# Antibody substitutions against molybdopterin converting factor subunit 1

The site on molybdopterin converting factor subunit 1 from Halobacillus poses a mixed chemical problem. Nonpolar side chains on its strands lie among glutamates, beside a C-terminal tail whose serine and glycines offer little to pack against. A binder has to cover the greasy surface while accommodating nearby charge and exposed backbone.

Target sequence: MLNKILFFAELQEKIGKESVEIDVTGKTVKQVKELMDSEHGLVKVHDAMTAINEEFATSDMVIEKDDVVAFIPPVSGG

Starting antibody Fv: VH: QVQLQESGAEVMKPGASVKISCKATGYTFVYSYAEWVKQRPGHGLEWIGEILLKFSPTYYNEKFKGKATFTADTSSNTAYMQLSSLTSEDSAVYYCARSDEVLHYWGQGTTLTVSS VL: DIELTQSPATLSVTPGDSVSLSCRASQSIETYLHWYQQKSHESPRLLIKYASTRVSGIPSRFSGSGSGTDFTLSINSVETEDFGMYFCQQVYDYPVTFGGGTKLEIK

Structure prediction before any mutation:
Amino acid sequence: MLNKILFFAELQEKIGKESVEIDVTGKTVKQVKELMDSEHGLVKVHDAMTAINEEFATSDMVIEKDDVVAFIPPVSGG
Amino acid sequence: QVQLQESGAEVMKPGASVKISCKATGYTFVYSYAEWVKQRPGHGLEWIGEILLKFSPTYYNEKFKGKATFTADTSSNTAYMQLSSLTSEDSAVYYCARSDEVLHYWGQGTTLTVSS
Amino acid sequence: DIELTQSPATLSVTPGDSVSLSCRASQSIETYLHWYQQKSHESPRLLIKYASTRVSGIPSRFSGSGSGTDFTLSINSVETEDFGMYFCQQVYDYPVTFGGGTKLEIK
Repeated sequence: MLNKILFFAELQEKIGKESVEIDVTGKTVKQVKELMDSEHGLVKVHDAMTAINEEFATSDMVIEKDDVVAFIPPVSGG
Repeated sequence: QVQLQESGAEVMKPGASVKISCKATGYTFVYSYAEWVKQRPGHGLEWIGEILLKFSPTYYNEKFKGKATFTADTSSNTAYMQLSSLTSEDSAVYYCARSDEVLHYWGQGTTLTVSS
Repeated sequence: DIELTQSPATLSVTPGDSVSLSCRASQSIETYLHWYQQKSHESPRLLIKYASTRVSGIPSRFSGSGSGTDFTLSINSVETEDFGMYFCQQVYDYPVTFGGGTKLEIK
């Protein structure tokens, strides 16, 4: 069962694609960010604002089945 | 066709305020920043700041804090910038820019003239 | 603030010439640099994002290179529609800043 994770701006550029599909059901937003960092080198994902199904999400929130997760970094990456 | 439409040219007196709009048509941005840029002859392009329309966090260039205020109306796909306490130094062309993972567009510019 | 210095201020060339425009940052900005074209009476148009990634729809004669502090926009075989202003922009740190521009004009 796969969740879709959307990347924007510098994250999209670094990973080289607009999205990935991965099973992260049951993980928190924080844990998903850690996974993106460790597997794709997306260090800056930790600074990104997160949405789940187009609603603002905090780092404690848990990803559920079929959730679409978006990581939206600020315009400046530094 | 995707367009960013800014409000039209404004002639204002010193001390007034003006609100410039930036509406996207022909495309629905789900997550986009609107960025605002000032252009004057001899001063190049100056970044004023940004707002994420969806959740409305803002970042301002320190030079424009207290001068510029950003708001957004996600339902109408419109970003706004208010400039307060206008002086002749505020006379410029003001651009908005918006982007998502596919598109990057600039508005046509809003010419602001502040004269007594 | 991170300063971007563009050189030369003006390039006068004949269509068909190949040119390189320089942008130098006051500190390392890694690859967080964009290139824009602005023709007379038009708004800027994004050409290259993140130093070297050409935006969809931009002709292949445009290319970008560099990292750290030294960046180059190259135009292979300039066409008449290419004349205008070119700006670099850093998105490494707030505030976002632009270079002073290079004017590409017909000789």

Every structure and binding effect described here is predicted by computation, not measured. Numbering is sequential along each chain. Binder residues are marked heavy-chain or light-chain, and each variant is compared with the baseline, the best design up to that point.

## Heavy-chain Y31D and light-chain D93H

Heavy-chain Tyr31 lies against target Phe8, Ala51, Glu54, Ala70 and Ile72 and hydrogen-bonds to the Glu54 backbone. Light-chain Asp93 bonds through its own backbone to target Ser76. With Y31D and D93H in place, the binder is predicted to bind worse.

Neither new residue can be placed reliably. Replacing a ring on nonpolar surface with a carboxylate near target Glu54 is the likelier cause, though the pairing leaves that unproven. Both substitutions are dropped.

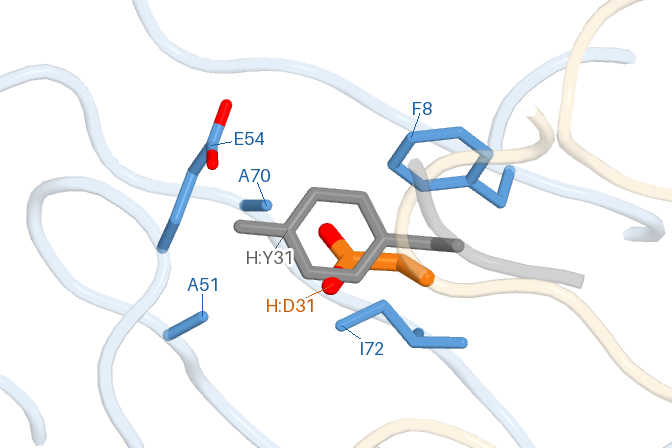
Heavy-chain Y31D is overlaid on the baseline pose, with the old side chain gray, the new one orange, and target Phe8, Ala51, Glu54, Ala70 and Ile72 blue. Throughout, dashed lines are the polar contacts of just the one model drawn; only those that persist from model to model count as bonds in the text.

## Light-chain Y92R

Light-chain Tyr92 uses its backbone to hydrogen-bond with target Ser76 and Gly78. With Y92R, the modelled binder may well bind much as before.

Arginine keeps those bonds but comes near the like charge of target Lys44, while light-chain Val91 gains contact with target Val75. The side chain here probably contributes little, and the baseline stands.

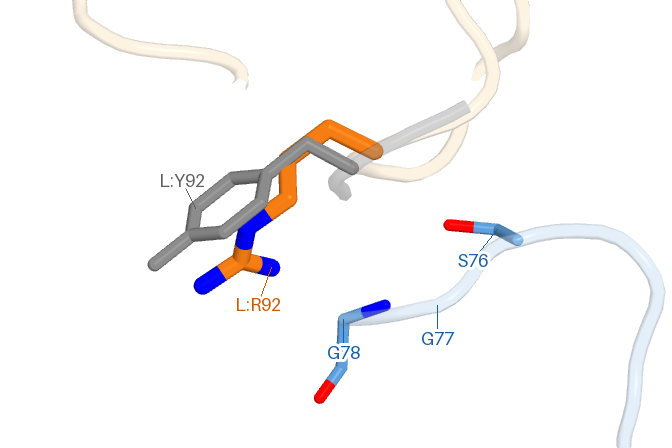
Light-chain Y92R is shown with target Ser76, Gly77 and Gly78.

## Heavy-chain Y31W and F55Y

Y31W replaces heavy-chain Tyr31 on the patch around target Phe8 and Ile72. F55Y replaces heavy-chain Phe55, which rests on target Met49, Ala51, Glu55 and Phe56. The predicted outcome for binding is a steep decline.

The positions of both new rings are uncertain. Aromatic character alone seems insufficient: the larger indole, the added hydroxyl or both may fit poorly. Neither is kept.

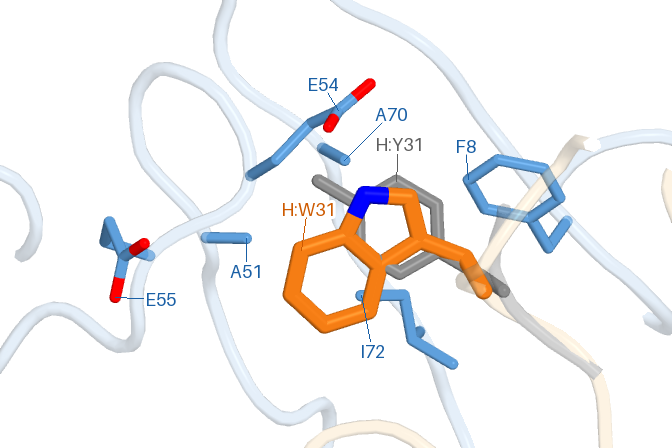
Heavy-chain Y31W is shown with target Phe8, Ala51, Glu54, Glu55, Ala70 and Ile72.

## Light-chain D93E

The binder is altered by D93E, which lengthens light-chain Asp93, a residue whose backbone bonds to target Ser76. Its computed grip stays about as it was.

The bond persists, plausibly because it does not depend on side-chain length. Heavy-chain Tyr33 now meets target Ile72, and light-chain Tyr94 meets target Pro74, without evident benefit. The baseline is unchanged.

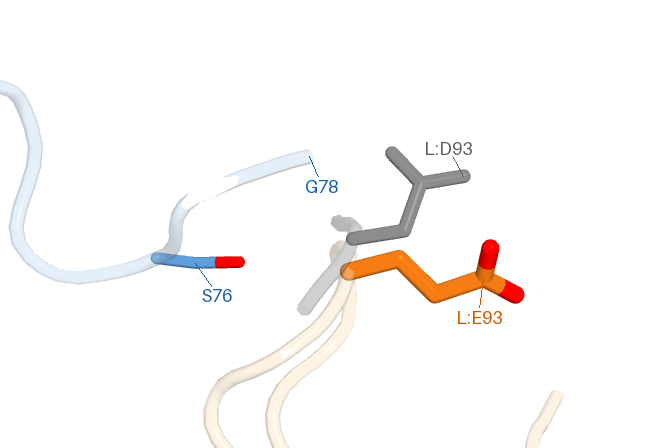
Light-chain D93E appears beside target Ser76 and Gly78.

## Heavy-chain Y59W and E101D

Heavy-chain Tyr59 only grazes target Pro74, while heavy-chain Glu101 contacts target Phe8 and Gln12. With Y59W and E101D in place, the binder is expected to bind about the same.

The tryptophan settles onto target Pro74, and heavy-chain Tyr33 reaches target Ile72. The aspartate keeps target Phe8, loses Gln12 and sits near the negative charge of Glu18. Gains and losses may cancel, or both may be small. The pair is set aside.

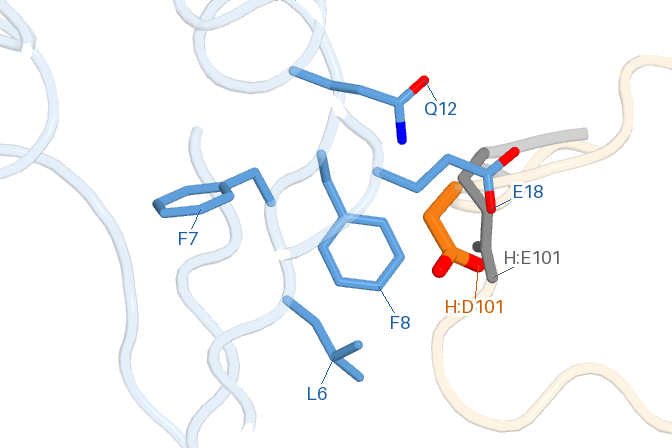
Heavy-chain E101D appears with target Leu6, Phe7, Phe8, Gln12 and Glu18.

## Light-chain Y92S

Y92S removes the ring of light-chain Tyr92, whose backbone bonds to target Ser76 and Gly78. By prediction, this variant may well bind about as avidly as the baseline.

Serine merely brushes those two residues, suggesting that neither the ring nor these hydrogen bonds are essential. Tyrosine stays.

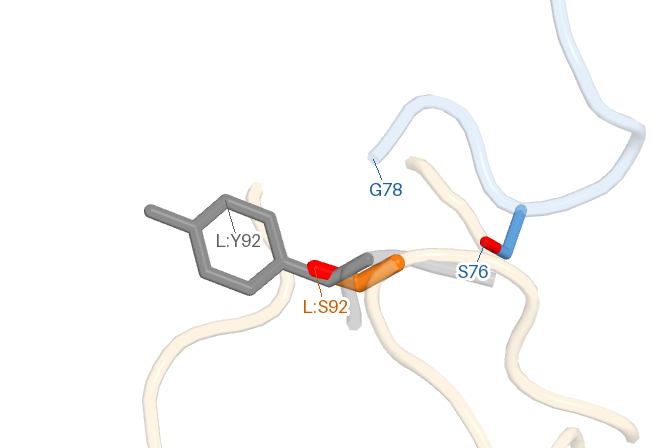
Light-chain Y92S is drawn with target Ser76 and Gly78.

## Heavy-chain E50R and light-chain Y92V

E50R reverses the charge of heavy-chain Glu50, which touches target Val75. Y92V puts a branched side chain on light-chain Tyr92's backbone, the partner of target Ser76 and Gly78. The computed outcome for binding is a decline.

No dependable geometry emerges for either residue. Since light-chain position 92 tolerates arginine and serine, the long heavy-chain arginine crowding the target's tail is the stronger suspect, although valine is not tested alone. Both are discarded.

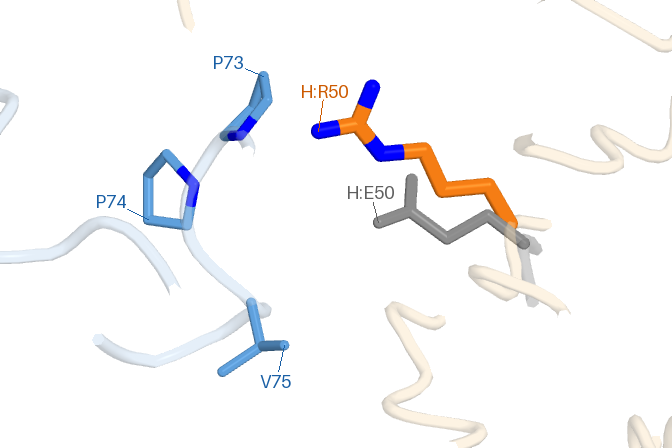
Heavy-chain E50R is drawn with target Pro73, Pro74 and Val75.

## Heavy-chain F55R

Heavy-chain Phe55 covers target Met49, Ala51, Glu55 and Phe56. When the binder is altered by F55R, its predicted grip loosens.

The arginine has no well-defined placement. Despite the nearby glutamate, this surface probably suits a flat nonpolar ring better than a flexible cation that is costly to strip of water. Phenylalanine is retained.

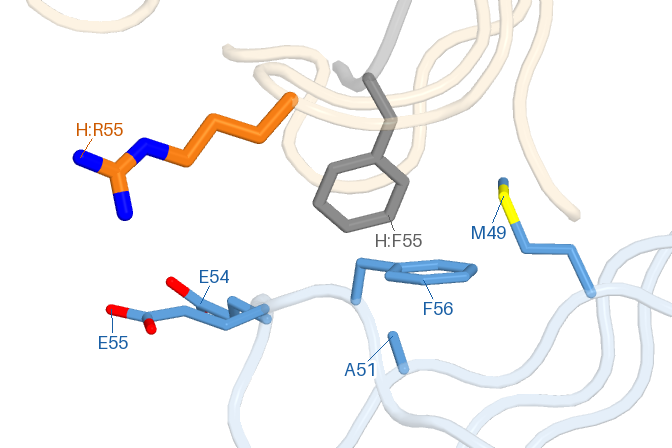
Heavy-chain F55R is shown with target Met49, Ala51, Glu54, Glu55 and Phe56.

## Heavy-chain Y31N and Y33L

Heavy-chain Tyr31 occupies the patch around target Phe8. Heavy-chain Tyr33 bonds to the backbone of target Pro73 and leans on Pro74 and Val75. With Y31N and Y33L in place, the binder is predicted to bind far worse.

The model cannot locate either replacement with confidence. Losing both rings plausibly removes packing across the strands and the start of the tail, but their shares cannot be separated. Both tyrosines stay.

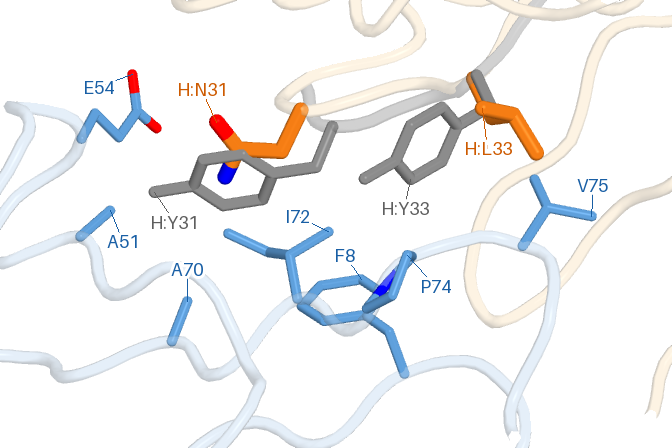
Heavy-chain Y31N and Y33L are overlaid on the baseline pose with target Phe8, Ala51, Glu54, Ala70, Ile72, Pro74 and Val75.

## Heavy-chain F55Y and light-chain V91Q

Heavy-chain Phe55 sits on the surface around target Met49 and Phe56, and the backbone of light-chain Val91 bonds to target Ser76 and Gly77. With F55Y and V91Q, the modelled binder may well bind much less avidly.

The new contacts are too uncertain to explain this. Both variants containing heavy-chain F55Y fare very poorly, which casts suspicion on the hydroxyl, but each carries another substitution. The baseline holds.

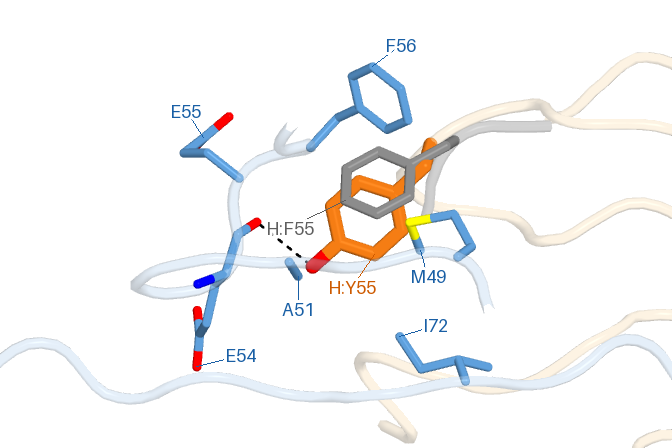
Heavy-chain F55Y appears with target Met49, Ala51, Glu54, Glu55, Phe56 and Ile72.

## Light-chain Y94I

Light-chain Tyr94 rests against target Ser76, and Y94I exchanges its ring for a branched aliphatic group. The predicted outcome for binding is an improvement.

Isoleucine touches both Ser76 and Gly78 of the target. Heavy-chain Trp47 now contacts that serine, and heavy-chain Glu50 hydrogen-bonds to its backbone and side chain, while light-chain Val91 loses its bond to target Gly77. The smaller residue probably lets the tail settle toward the heavy chain, where a carboxylate can satisfy its polar groups. This variant becomes the baseline.

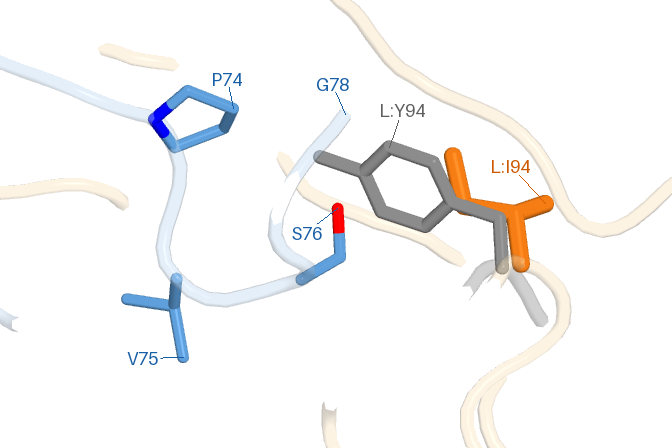
Light-chain Y94I appears with target Pro74, Val75, Ser76 and Gly78.

## Heavy-chain F55R and light-chain Y32W

Heavy-chain Phe55 still covers target Met49, Ala51, Glu55 and Phe56, while light-chain Tyr32 touches and hydrogen-bonds to target Glu10. The binder is altered by F55R and Y32W, and its computed grip loosens greatly.

Neither side chain takes a trustworthy position. Heavy-chain F55R is already unfavorable alone, and losing the tyrosine hydroxyl near target Glu10 may add to the cost. Neither is carried forward.

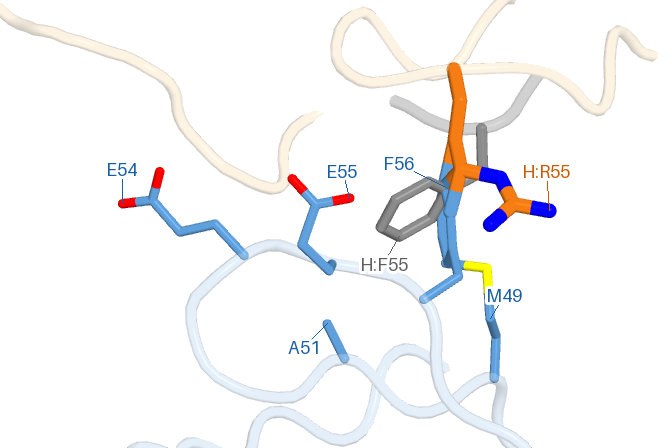
Heavy-chain F55R is drawn with target Met49, Ala51, Glu54, Glu55 and Phe56.

## Heavy-chain Y59I and light-chain Y50P

In this baseline, heavy-chain Tyr59 contacts target Pro74 and Gly78. Light-chain Tyr50 lies across target Ala9, Glu10 and Glu13 and bonds to the Glu10 backbone. With Y59I and Y50P in place, the binder is expected to bind worse.

Isoleucine keeps only target Pro74, and proline only target Glu13. Light-chain Tyr32 loses its bond to target Glu10, and light-chain Thr53 lets go of target Glu13. Heavy-chain Tyr33 and Glu50 gain contacts around the start of the tail, but the weakened network at the target's helix probably outweighs them. The pair is dropped.

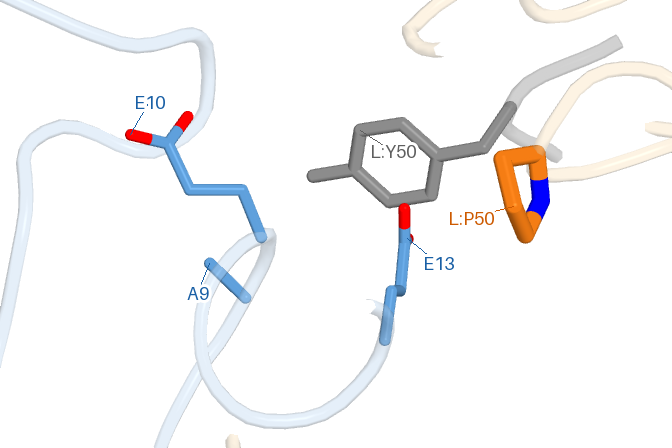
Light-chain Y50P is shown with target Ala9, Glu10 and Glu13.

## Heavy-chain Y33I and light-chain I94F

Heavy-chain Tyr33 leans on target Pro73 and Pro74, and light-chain Ile94 on target Ser76 and Gly78. With Y33I and I94F, the modelled binder may well bind less avidly.

The new isoleucine meets target Val75, and the phenylalanine meets target Pro74 and Ser76. Heavy-chain Trp47 and Glu50 lose their hold on that serine, despite new heavy-chain contacts with target Gln12, Met49 and Val75. This fits the idea that a ring at light-chain position 94 keeps the tail from settling, though heavy-chain Y33I may also contribute. The baseline stands.

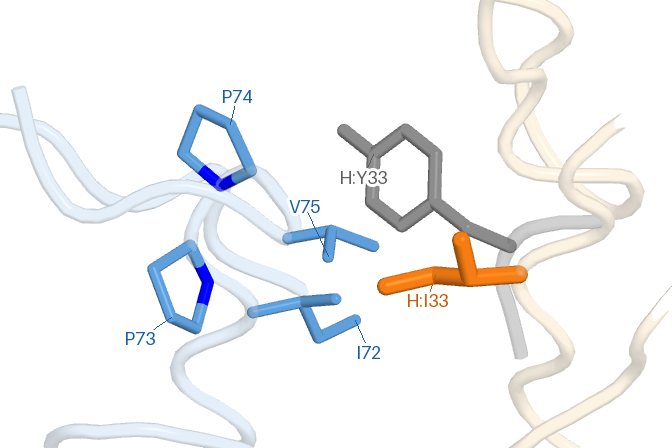
Heavy-chain Y33I is shown with target Ile72, Pro73, Pro74 and Val75.

## Heavy-chain P57K and E101Q

P57K replaces heavy-chain Pro57, which touches target Met49. E101Q neutralizes heavy-chain Glu101, which bonds to the backbone of target Ala9, contacts Gln12 and lies near the like charge of Glu13. The computed outcome for binding is an improvement.

Lysine keeps the contact with target Met49. Glutamine rests on target Phe8 and Gln12, without the Ala9 bond. Relief of repulsion is a plausible reason, consistent with the earlier aspartate variant keeping the charge and gaining nothing. However, lysine could also help on this acidic target, so neither gets sole credit. Both are kept.

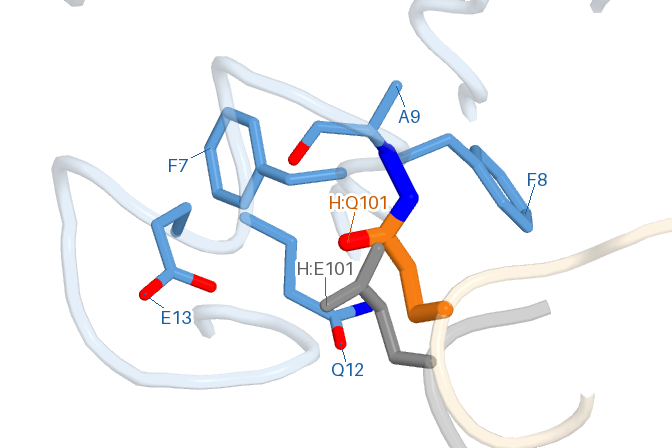
Heavy-chain E101Q appears with target Phe7, Phe8, Ala9, Gln12 and Glu13.

## Light-chain Y94I with heavy-chain P57K and E101Q

The best design overall combines these three substitutions. It is predicted to bind far better than the starting antibody, with moderate confidence in the modelled interface.

Final sequence: VH: QVQLQESGAEVMKPGASVKISCKATGYTFVYSYAEWVKQRPGHGLEWIGEILLKFSKTYYNEKFKGKATFTADTSSNTAYMQLSSLTSEDSAVYYCARSDQVLHYWGQGTTLTVSS VL: DIELTQSPATLSVTPGDSVSLSCRASQSIETYLHWYQQKSHESPRLLIKYASTRVSGIPSRFSGSGSGTDFTLSINSVETEDFGMYFCQQVYDIPVTFGGGTKLEIK

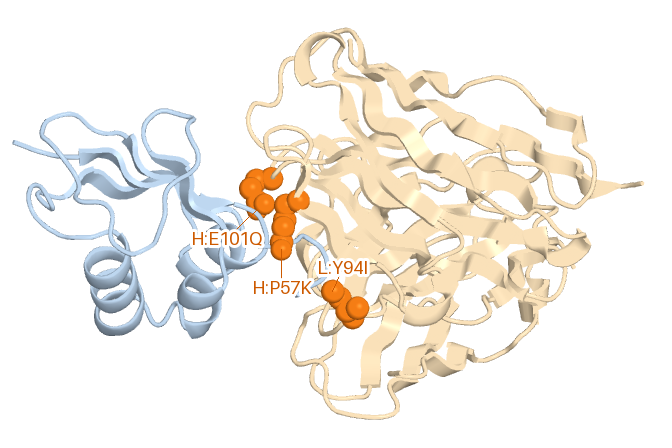
The whole final complex shows the target in pale blue, the binder in pale orange and the side chains that differ from the start as orange spheres.

## What this target wants from a binder

The predictions favor an aromatic core, with heavy-chain Tyr31 over target Phe8, Ala70 and Ile72, heavy-chain Phe55 over target Met49 and Phe56, and heavy-chain Tyr33 along the tail's prolines. Every variant that disturbs these rings fares worse, even with conservative replacements, although only heavy-chain F55R is tested alone.

At the tail, they favor a compact aliphatic residue at light-chain position 94, with heavy-chain Trp47 and Glu50 receiving target Ser76. A ring at that light-chain position, or arginine in place of heavy-chain Glu50, looks best avoided. Light-chain positions 92 and 93 accept the single substitutions tried, without gain.

Along the acidic rim, the predictions favor keeping light-chain Tyr32, Tyr50 and Thr53 as neutral hydrogen-bond partners for target Glu10 and Glu13. They also favor heavy-chain Gln101 together with Lys57, a pairing that keeps packing against the target while removing a carboxylate from beside its glutamates.